# Side-chain substitutions in a minibinder against a DUF899 protein

The starting design was a helical minibinder of 67 residues, modelled against a DUF899 family protein from Phycisphaerales. All structures and changes in binding described here came from computation, with no laboratory measurement.

Target sequence: MTTAQCTTMSDEVVALEKQIGELKQKLSEARRRAPAQPIKNYTLKTLGGRDIELADLFAGKRDLVLIHNMGKGCVYCTLWADGFIGFAQHLKDRAGFVLVTPDEPATAAQFARDRGWNYPIASSHGTSFKRDMGFEPKPGETWPGVQAFRKDDDGTIRCVGKAHFGPGDDFCAIWHLFDLLEGGAGDWQPKYTYKQQGGCGCGGCGCH

Starting binder: MTLKEKIEIIRKLIEEFEKQGDEEAVKLFRNAYNFAQSMIEYGVGSDEYAELFAKLQLKEIEKYKKQ

Co-folded model of the target and the binder:
Amino acid sequence: MTTAQCTTMSDEVVALEKQIGELKQKLSEARRRAPAQPIKNYTLKTLGGRDIELADLFAGKRDLVLIHNMGKGCVYCTLWADGFIGFAQHLKDRAGFVLVTPDEPATAAQFARDRGWNYPIASSHGTSFKRDMGFEPKPGETWPGVQAFRKDDDGTIRCVGKAHFGPGDDFCAIWHLFDLLEGGAGDWQPKYTYKQQGGCGCGGCGCH
Amino acid sequence: MTLKEKIEIIRKLIEEFEKQGDEEAVKLFRNAYNFAQSMIEYGVGSDEYAELFAKLQLKEIEKYKKQ
Repeated sequence: MTTAQCTTMSDEVVALEKQIGELKQKLSEARRRAPAQPIKNYTLKTLGGRDIELADLFAGKRDLVLIHNMGKGCVYCTLWADGFIGFAQHLKDRAGFVLVTPDEPATAAQFARDRGWNYPIASSHGTSFKRDMGFEPKPGETWPGVQAFRKDDDGTIRCVGKAHFGPGDDFCAIWHLFDLLEGGAGDWQPKYTYKQQGGCGCGGCGCH
Repeated sequence: MTLKEKIEIIRKLIEEFEKQGDEEAVKLFRNAYNFAQSMIEYGVGSDEYAELFAKLQLKEIEKYKKQ
């Protein structure tokens, strides 16, 4: 009965994992070869409504990782943002880190408190920042993703990398965890809140 | 229905909500539209999840309209 143990991996899975690893290395190299773009020192808002400059978000580091969030109206963006809670202390050891929302500062402040987001957040509301970065192709139509910036010794800020978000990407691990399940993710999608396990069977918010 | 066709339906439904003055619905479903457009433009994530996303958003809109 030794066959009851789970000790082997499919040859096809192993081969595909190797190919993915090779492509991810090539992608990383291509991103680093892409020309860095100097940008201006944009003024954003803190969640208290005060002006803050992009340069200050580096928090004494030379590099900044910036999340383009679509605001509280996007439950998928909220899923990605919730995930960064666990990485916050690791991220800020290497780089500045900030999530930028199009929501007004007061709205974003309340939402961040409700979610328990433990990292810096700024508002781009009323600015051209997301549009100029390629994350708002039309007014009010924001797109989610991430950018990396480098601040040079002379104070110049350069955009040195960017990627867009989507379900199944490398920036939200939950999709890859679900892909290991026999039925995959099924019809699952993120929610802002989850009912108690075994609640009334119809759930509080949608039960009639 | 293709992903692009589903997204176009979502866009038209948002326009209908705008005409009705339903600001909550517009805000909710505009985010879905925007995310889907980004997925198409950059091809990030998986095609299977993009199709699932669009399908589930249309179901949400149908539920919203029936309330």

The binder met a loop-rich surface with its second and third helices and the loop between them. On helix 2, Phe35 sat among the target's Met70, Tyr76, Pro144 and Phe165 to Pro167, while Ser38 and Tyr42 lay against the target's Trp143. The binder's loop residue Val44 covered target residues His164 to Gly166. From helix 3, Tyr49 reached the target's Asp179, Phe53 its Tyr76, and Leu56 its Asp187 and Gln189.

## Round 1: Ser38→Phe and Tyr42→Arg

Together, these substitutions were predicted to be harmful. Phe38 kept the serine's contact with the target's Trp143 and added His164, but Arg42 held neither of these rings, both of which the tyrosine had touched. Nearby hydrogen bonds also rearranged. The bulky phenylalanine may have displaced its neighbour, though either change could be responsible.

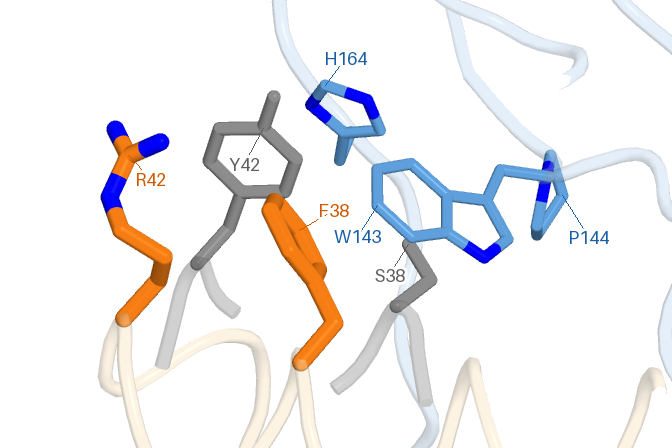
Ser38→Phe and Tyr42→Arg near Trp143 and His164, with old side chains in gray, new ones in orange and target residues in blue. Here and below, any dashes link polar atoms that lie close in one sampled model; only those that persist from model to model count as bonds in the text.

## Round 2: Val44→Leu and Gly45→Asn

This pair was also predicted to be harmful. Val44 had rested on the target's His164, Phe165 and Gly166, with Gly45 just brushing Pro167 to Asp169. The variant could not be placed reliably, so its contacts are unknown. Enlarging both residues may have crowded a close-fitting loop.

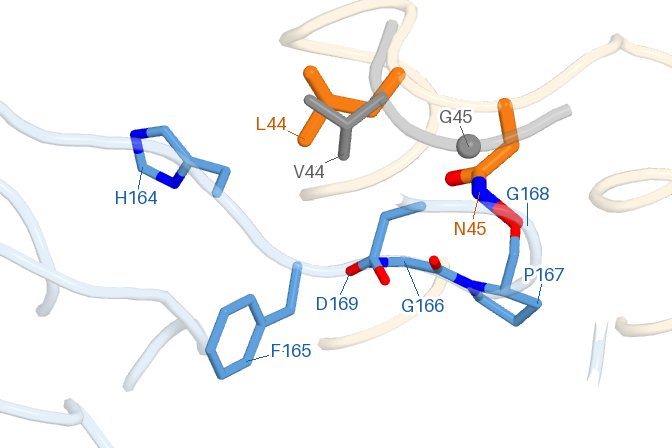
Val44→Leu and Gly45→Asn beside target residues His164 to Asp169.

## Round 3: Leu56→Met

Methionine here was predicted to be harmless, with no clear gain. Like leucine, it lay against the target's Asp187 and Gln189, as might be expected of a flexible, nonpolar side chain of similar size. The starting design remained the running best.

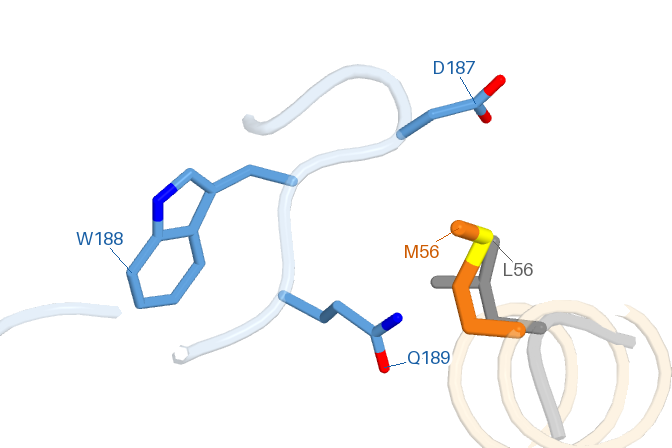
Leu56→Met beside the target's Asp187, Trp188 and Gln189.

## Round 4: Tyr49→Asn

The substitution was predicted to be helpful, and Asn49 entered the running best. Tyrosine had touched the target's Pro167, Gly168 and Trp175 and hydrogen-bonded to Asp179. The shorter asparagine bonded to the backbone of Pro167 instead.

Elsewhere, the binder's Phe35 gained contact with the target's Cys74 and Cys77, while its Lys55 lost a salt bridge to Asp187. Helix 2 may have settled differently, but this mixed exchange does not clearly explain the improvement.

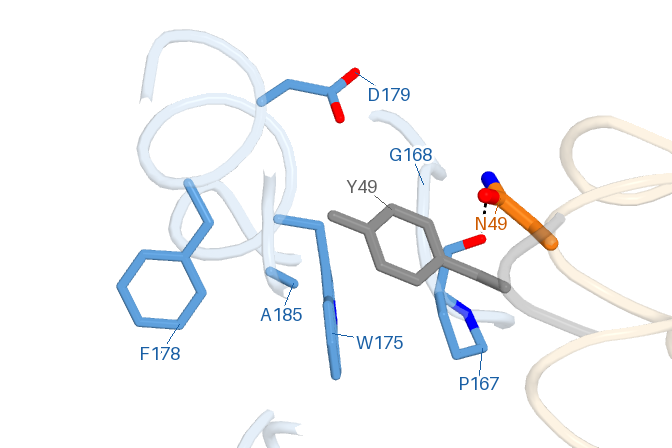
Tyr49→Asn near the target's Pro167, Trp175 and Asp179.

## Round 5: Phe53→Gln

Glutamine at this helix 3 position was predicted to be very harmful. Phe53 had leaned against the target's Tyr76, and without it no trustworthy binding arrangement emerged. A polar amide is probably a poor replacement for a nonpolar ring beside that tyrosine.

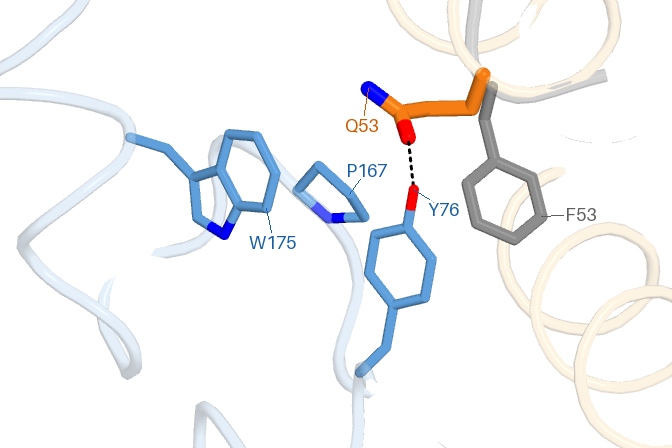
Phe53→Gln near the target's Tyr76, Pro167 and Trp175.

## Round 6: Phe17→Tyr and Leu56→Ile

The predicted effect of this combination was severely harmful. Position 17, on helix 1, had no lasting contact with the target in either form. Ile56 still touched the target's Asp187 and Gln189, although the binder's Gln57 lost its hydrogen bond to Gln189 and Glu60 gained contact there.

These small shifts hardly explain so large a drop. Isoleucine's branching near the backbone could have strained helix 3, or the new hydroxyl at 17 could have disturbed the fold.

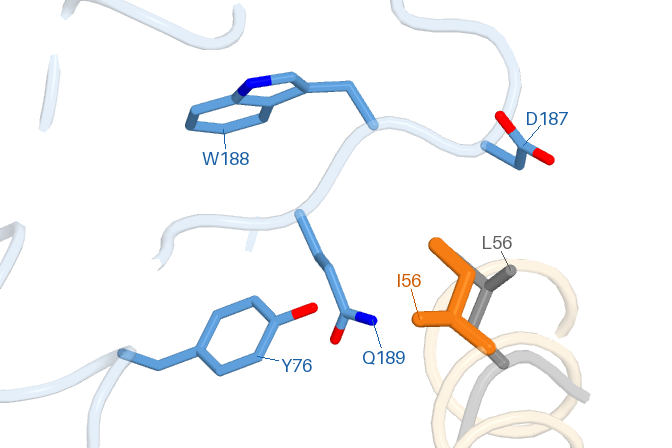
Leu56→Ile near the target's Tyr76, Asp187 and Gln189.

## Round 7: Tyr42→Lys

Lysine was predicted to be harmless, and the running best kept its tyrosine. Lys42 retained the contacts with the target's Trp143 and His164, although the binder's Asn34 and Gln37 lost some contact with Trp143. Lysine's long hydrocarbon stem can lie along an aromatic face, which may have let it stand in for a ring.

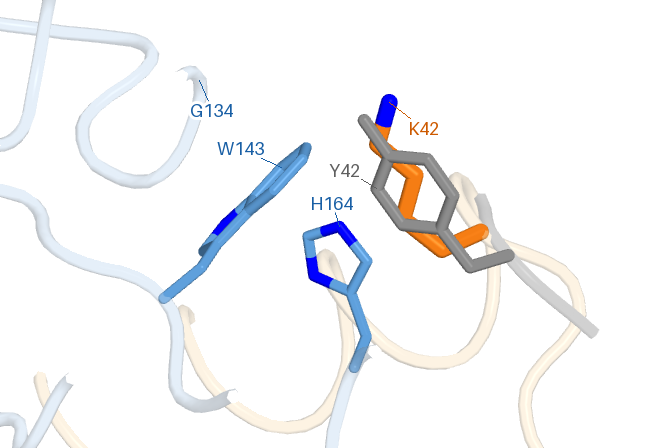
Tyr42→Lys beside the target's Trp143 and His164.

## Round 8: Tyr42→Leu

Leucine at the same position was predicted to be harmful. It too touched the target's Trp143 and His164, with the same losses at Asn34 and Gln37, and the binder's Arg30 also slipped away from the target's Glu141. The contacts barely distinguish it from lysine, but a short, branched side chain may cover these rings less well than a long or flat one.

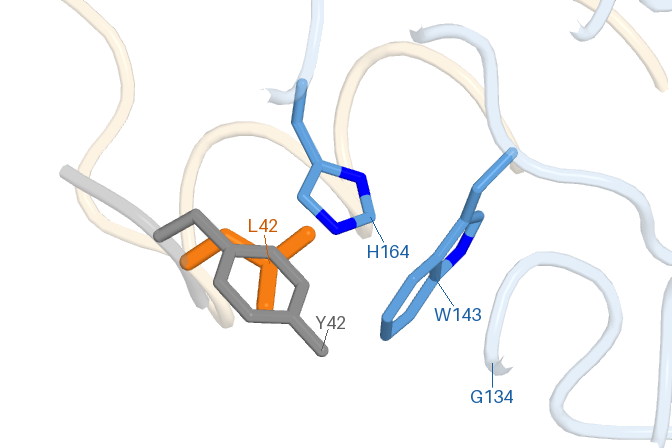
Tyr42→Leu beside the target's Trp143 and His164.

## Round 9: Phe35→Tyr

Adding a hydroxyl to this ring was predicted to be harmful. Tyr35 kept most of phenylalanine's neighbours but lost the target's Cys77 and Trp80, and the binder's Gln37 lost touch with Trp143. The largely nonpolar pocket probably had neither room nor a hydrogen-bond partner for the hydroxyl.

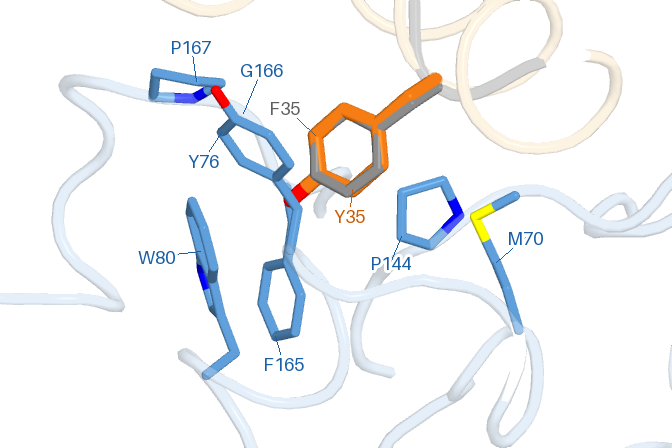
Phe35→Tyr among the target's Met70, Tyr76, Trp80, Pro144 and Pro167.

## Round 10: Val44→His

In the connecting loop, histidine was predicted to be harmful. It made a new hydrogen bond to the backbone of the target's His164 and stayed against Phe165, but gave up valine's contact with Gly166. The binder's Met39 lost Gly166 too, and Asn34 lost some contact with Trp143. As round 2 suggested, a compact residue seems to fit here, and the hydrogen bond apparently could not repay the lost packing.

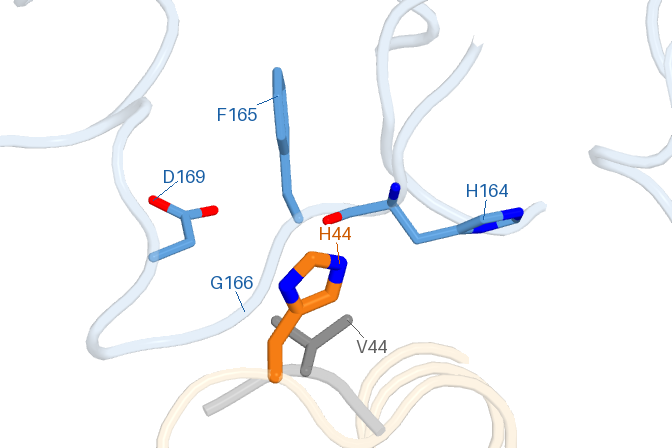
Val44→His beside the target's His164, Phe165 and Gly166.

## Round 11: Phe35→Asn and Leu56→Phe

These substitutions were predicted to be very harmful together. Of all phenylalanine's neighbours in the target pocket, Asn35 retained only Pro167, while Phe56 touched Gln189 but no longer Asp187. The binder's Asn34, Asn49 and Gln57 all lost hydrogen bonds to the target. Emptying a nonpolar pocket is a plausible cause, but the ring at 56 may have contributed too.

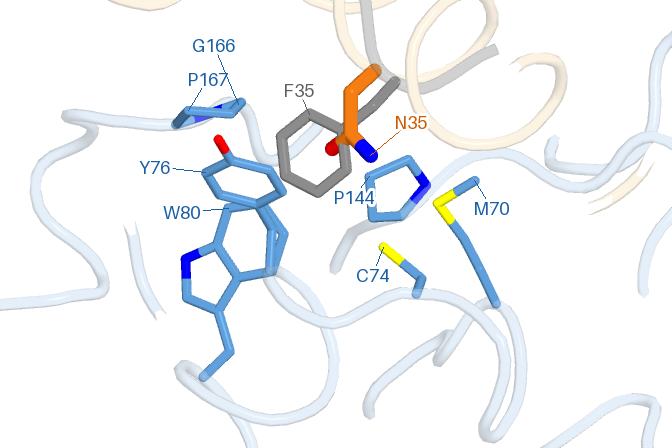
Phe35→Asn among the target's Met70, Tyr76, Trp80 and Pro167.

## Round 12: Phe35→Met and Leu52→Arg

The pair was predicted to be helpful, and both joined Asn49 in the running best. Met35 touched fewer target residues than phenylalanine but kept Tyr76, Trp80, Pro144 and Pro167. On helix 3, where Leu52 had only grazed the target's Gly186, Arg52 hydrogen-bonded to the backbones of Gly186 and Trp188.

The binder's Asn34 also gained a hydrogen bond to Glu141 and Phe53 reached Pro167, while Asn49 lost its backbone bond. Methionine can mould itself to a nonpolar pocket, and arginine suits exposed backbone carbonyls, but neither can be credited alone.

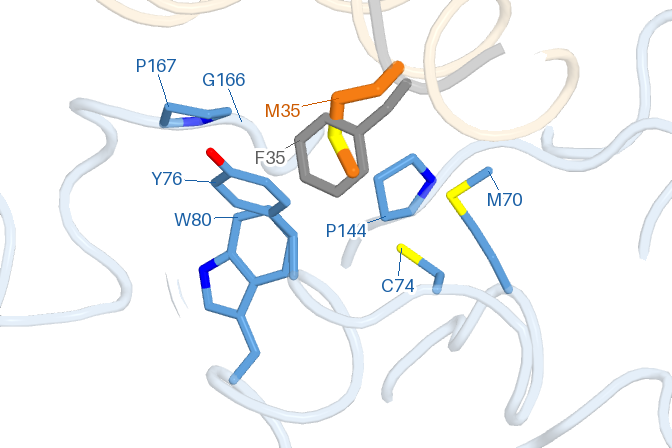
Phe35→Met among the target's Tyr76, Trp80, Pro144 and Pro167.

## Round 13: Leu56→Tyr

On its own, this substitution was predicted to be highly harmful. Like Phe56 earlier, Tyr56 kept the target's Gln189 but lost Asp187. The binder's Lys59 lost its salt bridge to Asp187, and hydrogen bonds from Gln57 to Gln189 and from Asn34 to Glu141 disappeared. A rigid ring seems to fit poorly against this target loop, which had accommodated both leucine and methionine.

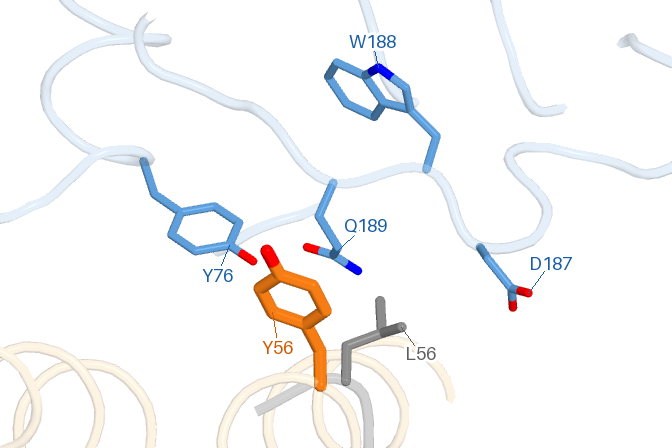
Leu56→Tyr near the target's Asp187, Trp188 and Gln189.

## Round 14: Asn31→Ala and Arg52→Glu

The combined change was predicted to be harmful. On helix 2, Asn31 had touched the target's Met70 and hydrogen-bonded to the backbone of Gly73, whereas alanine only touched Cys74. Glu52, unable to donate arginine's hydrogen bonds, made no persistent contact, and its charge may have been unwelcome near the target's Asp187. The binder's Arg30 and Asn34 also let go of Glu141. Either substitution could account for the decline.

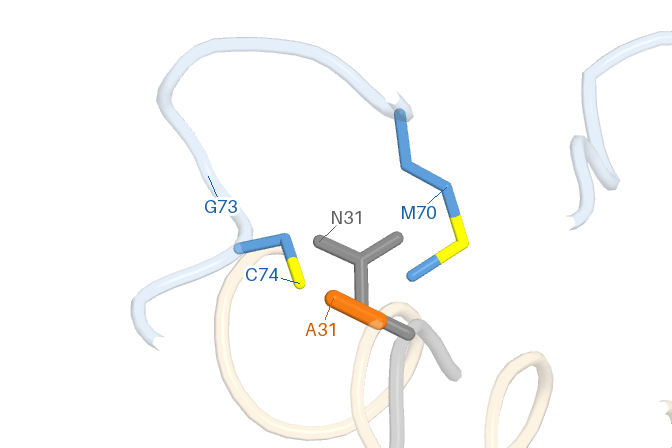
Asn31→Ala beside the target's Met70, Gly73 and Cys74.

## Round 15: Tyr42→Trp

The larger ring was predicted to be harmless but no improvement, so it was not retained. Trp42 touched the target's Trp143 and His164 as tyrosine had, while the binder's Ser38 lost a hydrogen bond to His164 and Met39 lost contact with Gly166. The position appears to have room for bulk without rewarding it.

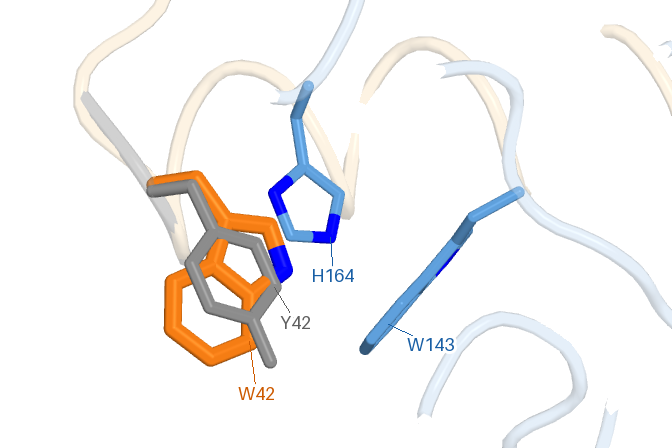
Tyr42→Trp beside the target's Trp143 and His164.

## Round 16: Phe53→Asn and Leu56→Phe

This double substitution was predicted to be severely harmful. Asn53 stayed against the target's Tyr76 and hydrogen-bonded to it, but lost Pro167, and Phe56 again lost Asp187. Helix 2 also gave up contacts with Gly73, Glu141 and Pro144. Both changes are suspect, since an amide at 53 and a ring at 56 had each fared badly alone.

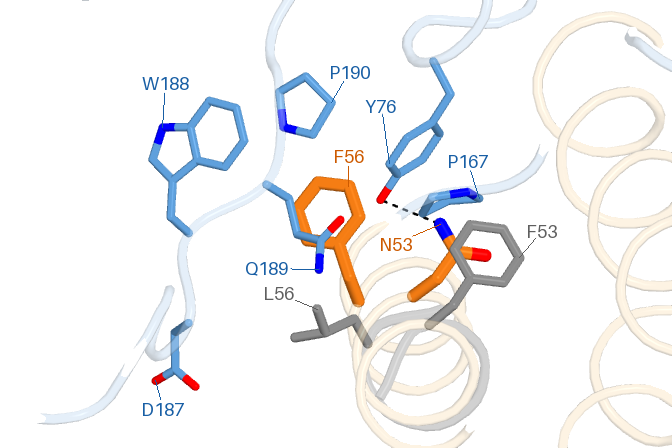
Phe53→Asn and Leu56→Phe near the target's Tyr76, Pro167, Asp187 and Gln189.

## Round 17: Tyr42→Phe and Asn49→Tyr

Together these were predicted to be helpful, and both entered the running best. Phe42 kept the contacts with the target's Trp143 and His164. Where Asn49 had only touched Pro167, the restored tyrosine also reached Gly168, Trp175 and Asp179, hydrogen-bonding to Asp179 and the Trp175 backbone. The binder's Lys55 regained its salt bridge to Asp187, while Arg52 lost its backbone bonds and Ser38 its bond to His164.

This reversed the helpful substitution of round 4. The better residue at 49 may depend on its surroundings, which now included Met35 and Arg52, or Phe42 may have supplied the gain.

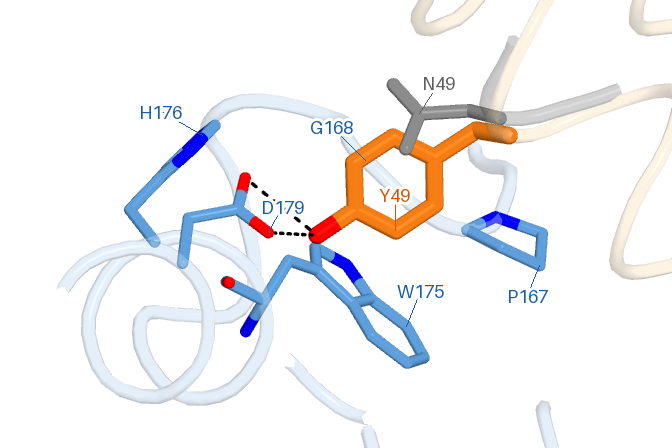
Asn49→Tyr near the target's Pro167, Gly168, Trp175 and Asp179.

## The final design

Round 17 gave the best design overall, with a confidently modelled interface and predicted binding far better than at the start. Its net substitutions were Phe35→Met, Tyr42→Phe and Leu52→Arg.

Final binder: MTLKEKIEIIRKLIEEFEKQGDEEAVKLFRNAYNMAQSMIEFGVGSDEYAERFAKLQLKEIEKYKKQ

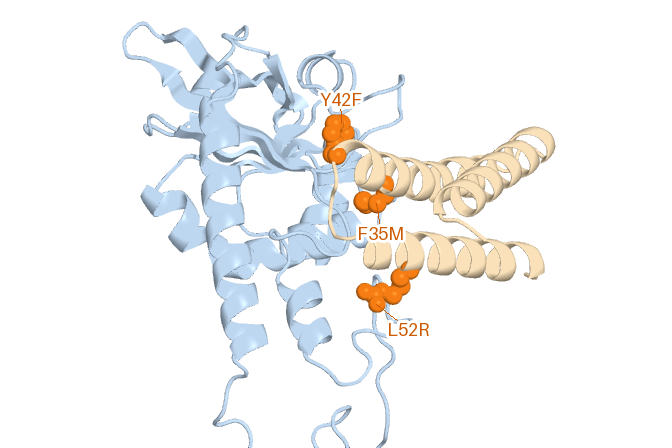
The final complex, with the target pale blue, the binder pale orange and side chains that differ from the start as orange spheres.

## What this target wants from a binder

The predictions favored a nonpolar centre: methionine or phenylalanine at binder position 35, in the pocket lined by the target's Tyr76, Trp80, Pro144 and Pro167, and phenylalanine at 53 against Tyr76. They also favored a compact Val44–Gly45 loop, leucine or methionine at 56, and an aromatic ring or lysine at 42 against the target's Trp143 and His164.

Around that centre, the best model held the target's Glu141 with Arg30 and Asn34, its Gly73 with Asn31, its Asp187 with Lys55 and Lys59, and its Gln189 with Gln57 and Glu60. Tyr49 reached Trp175 and Asp179, though asparagine had served better in the starting design. Arg52 was carried forward, but its own contribution remained uncertain.

The predictions argued against polar groups at 35 or 53, larger residues in the loop, leucine at 42, and rings or possibly isoleucine at 56. At 44 and 53, variants that traded close nonpolar packing for a new hydrogen bond were predicted to bind worse.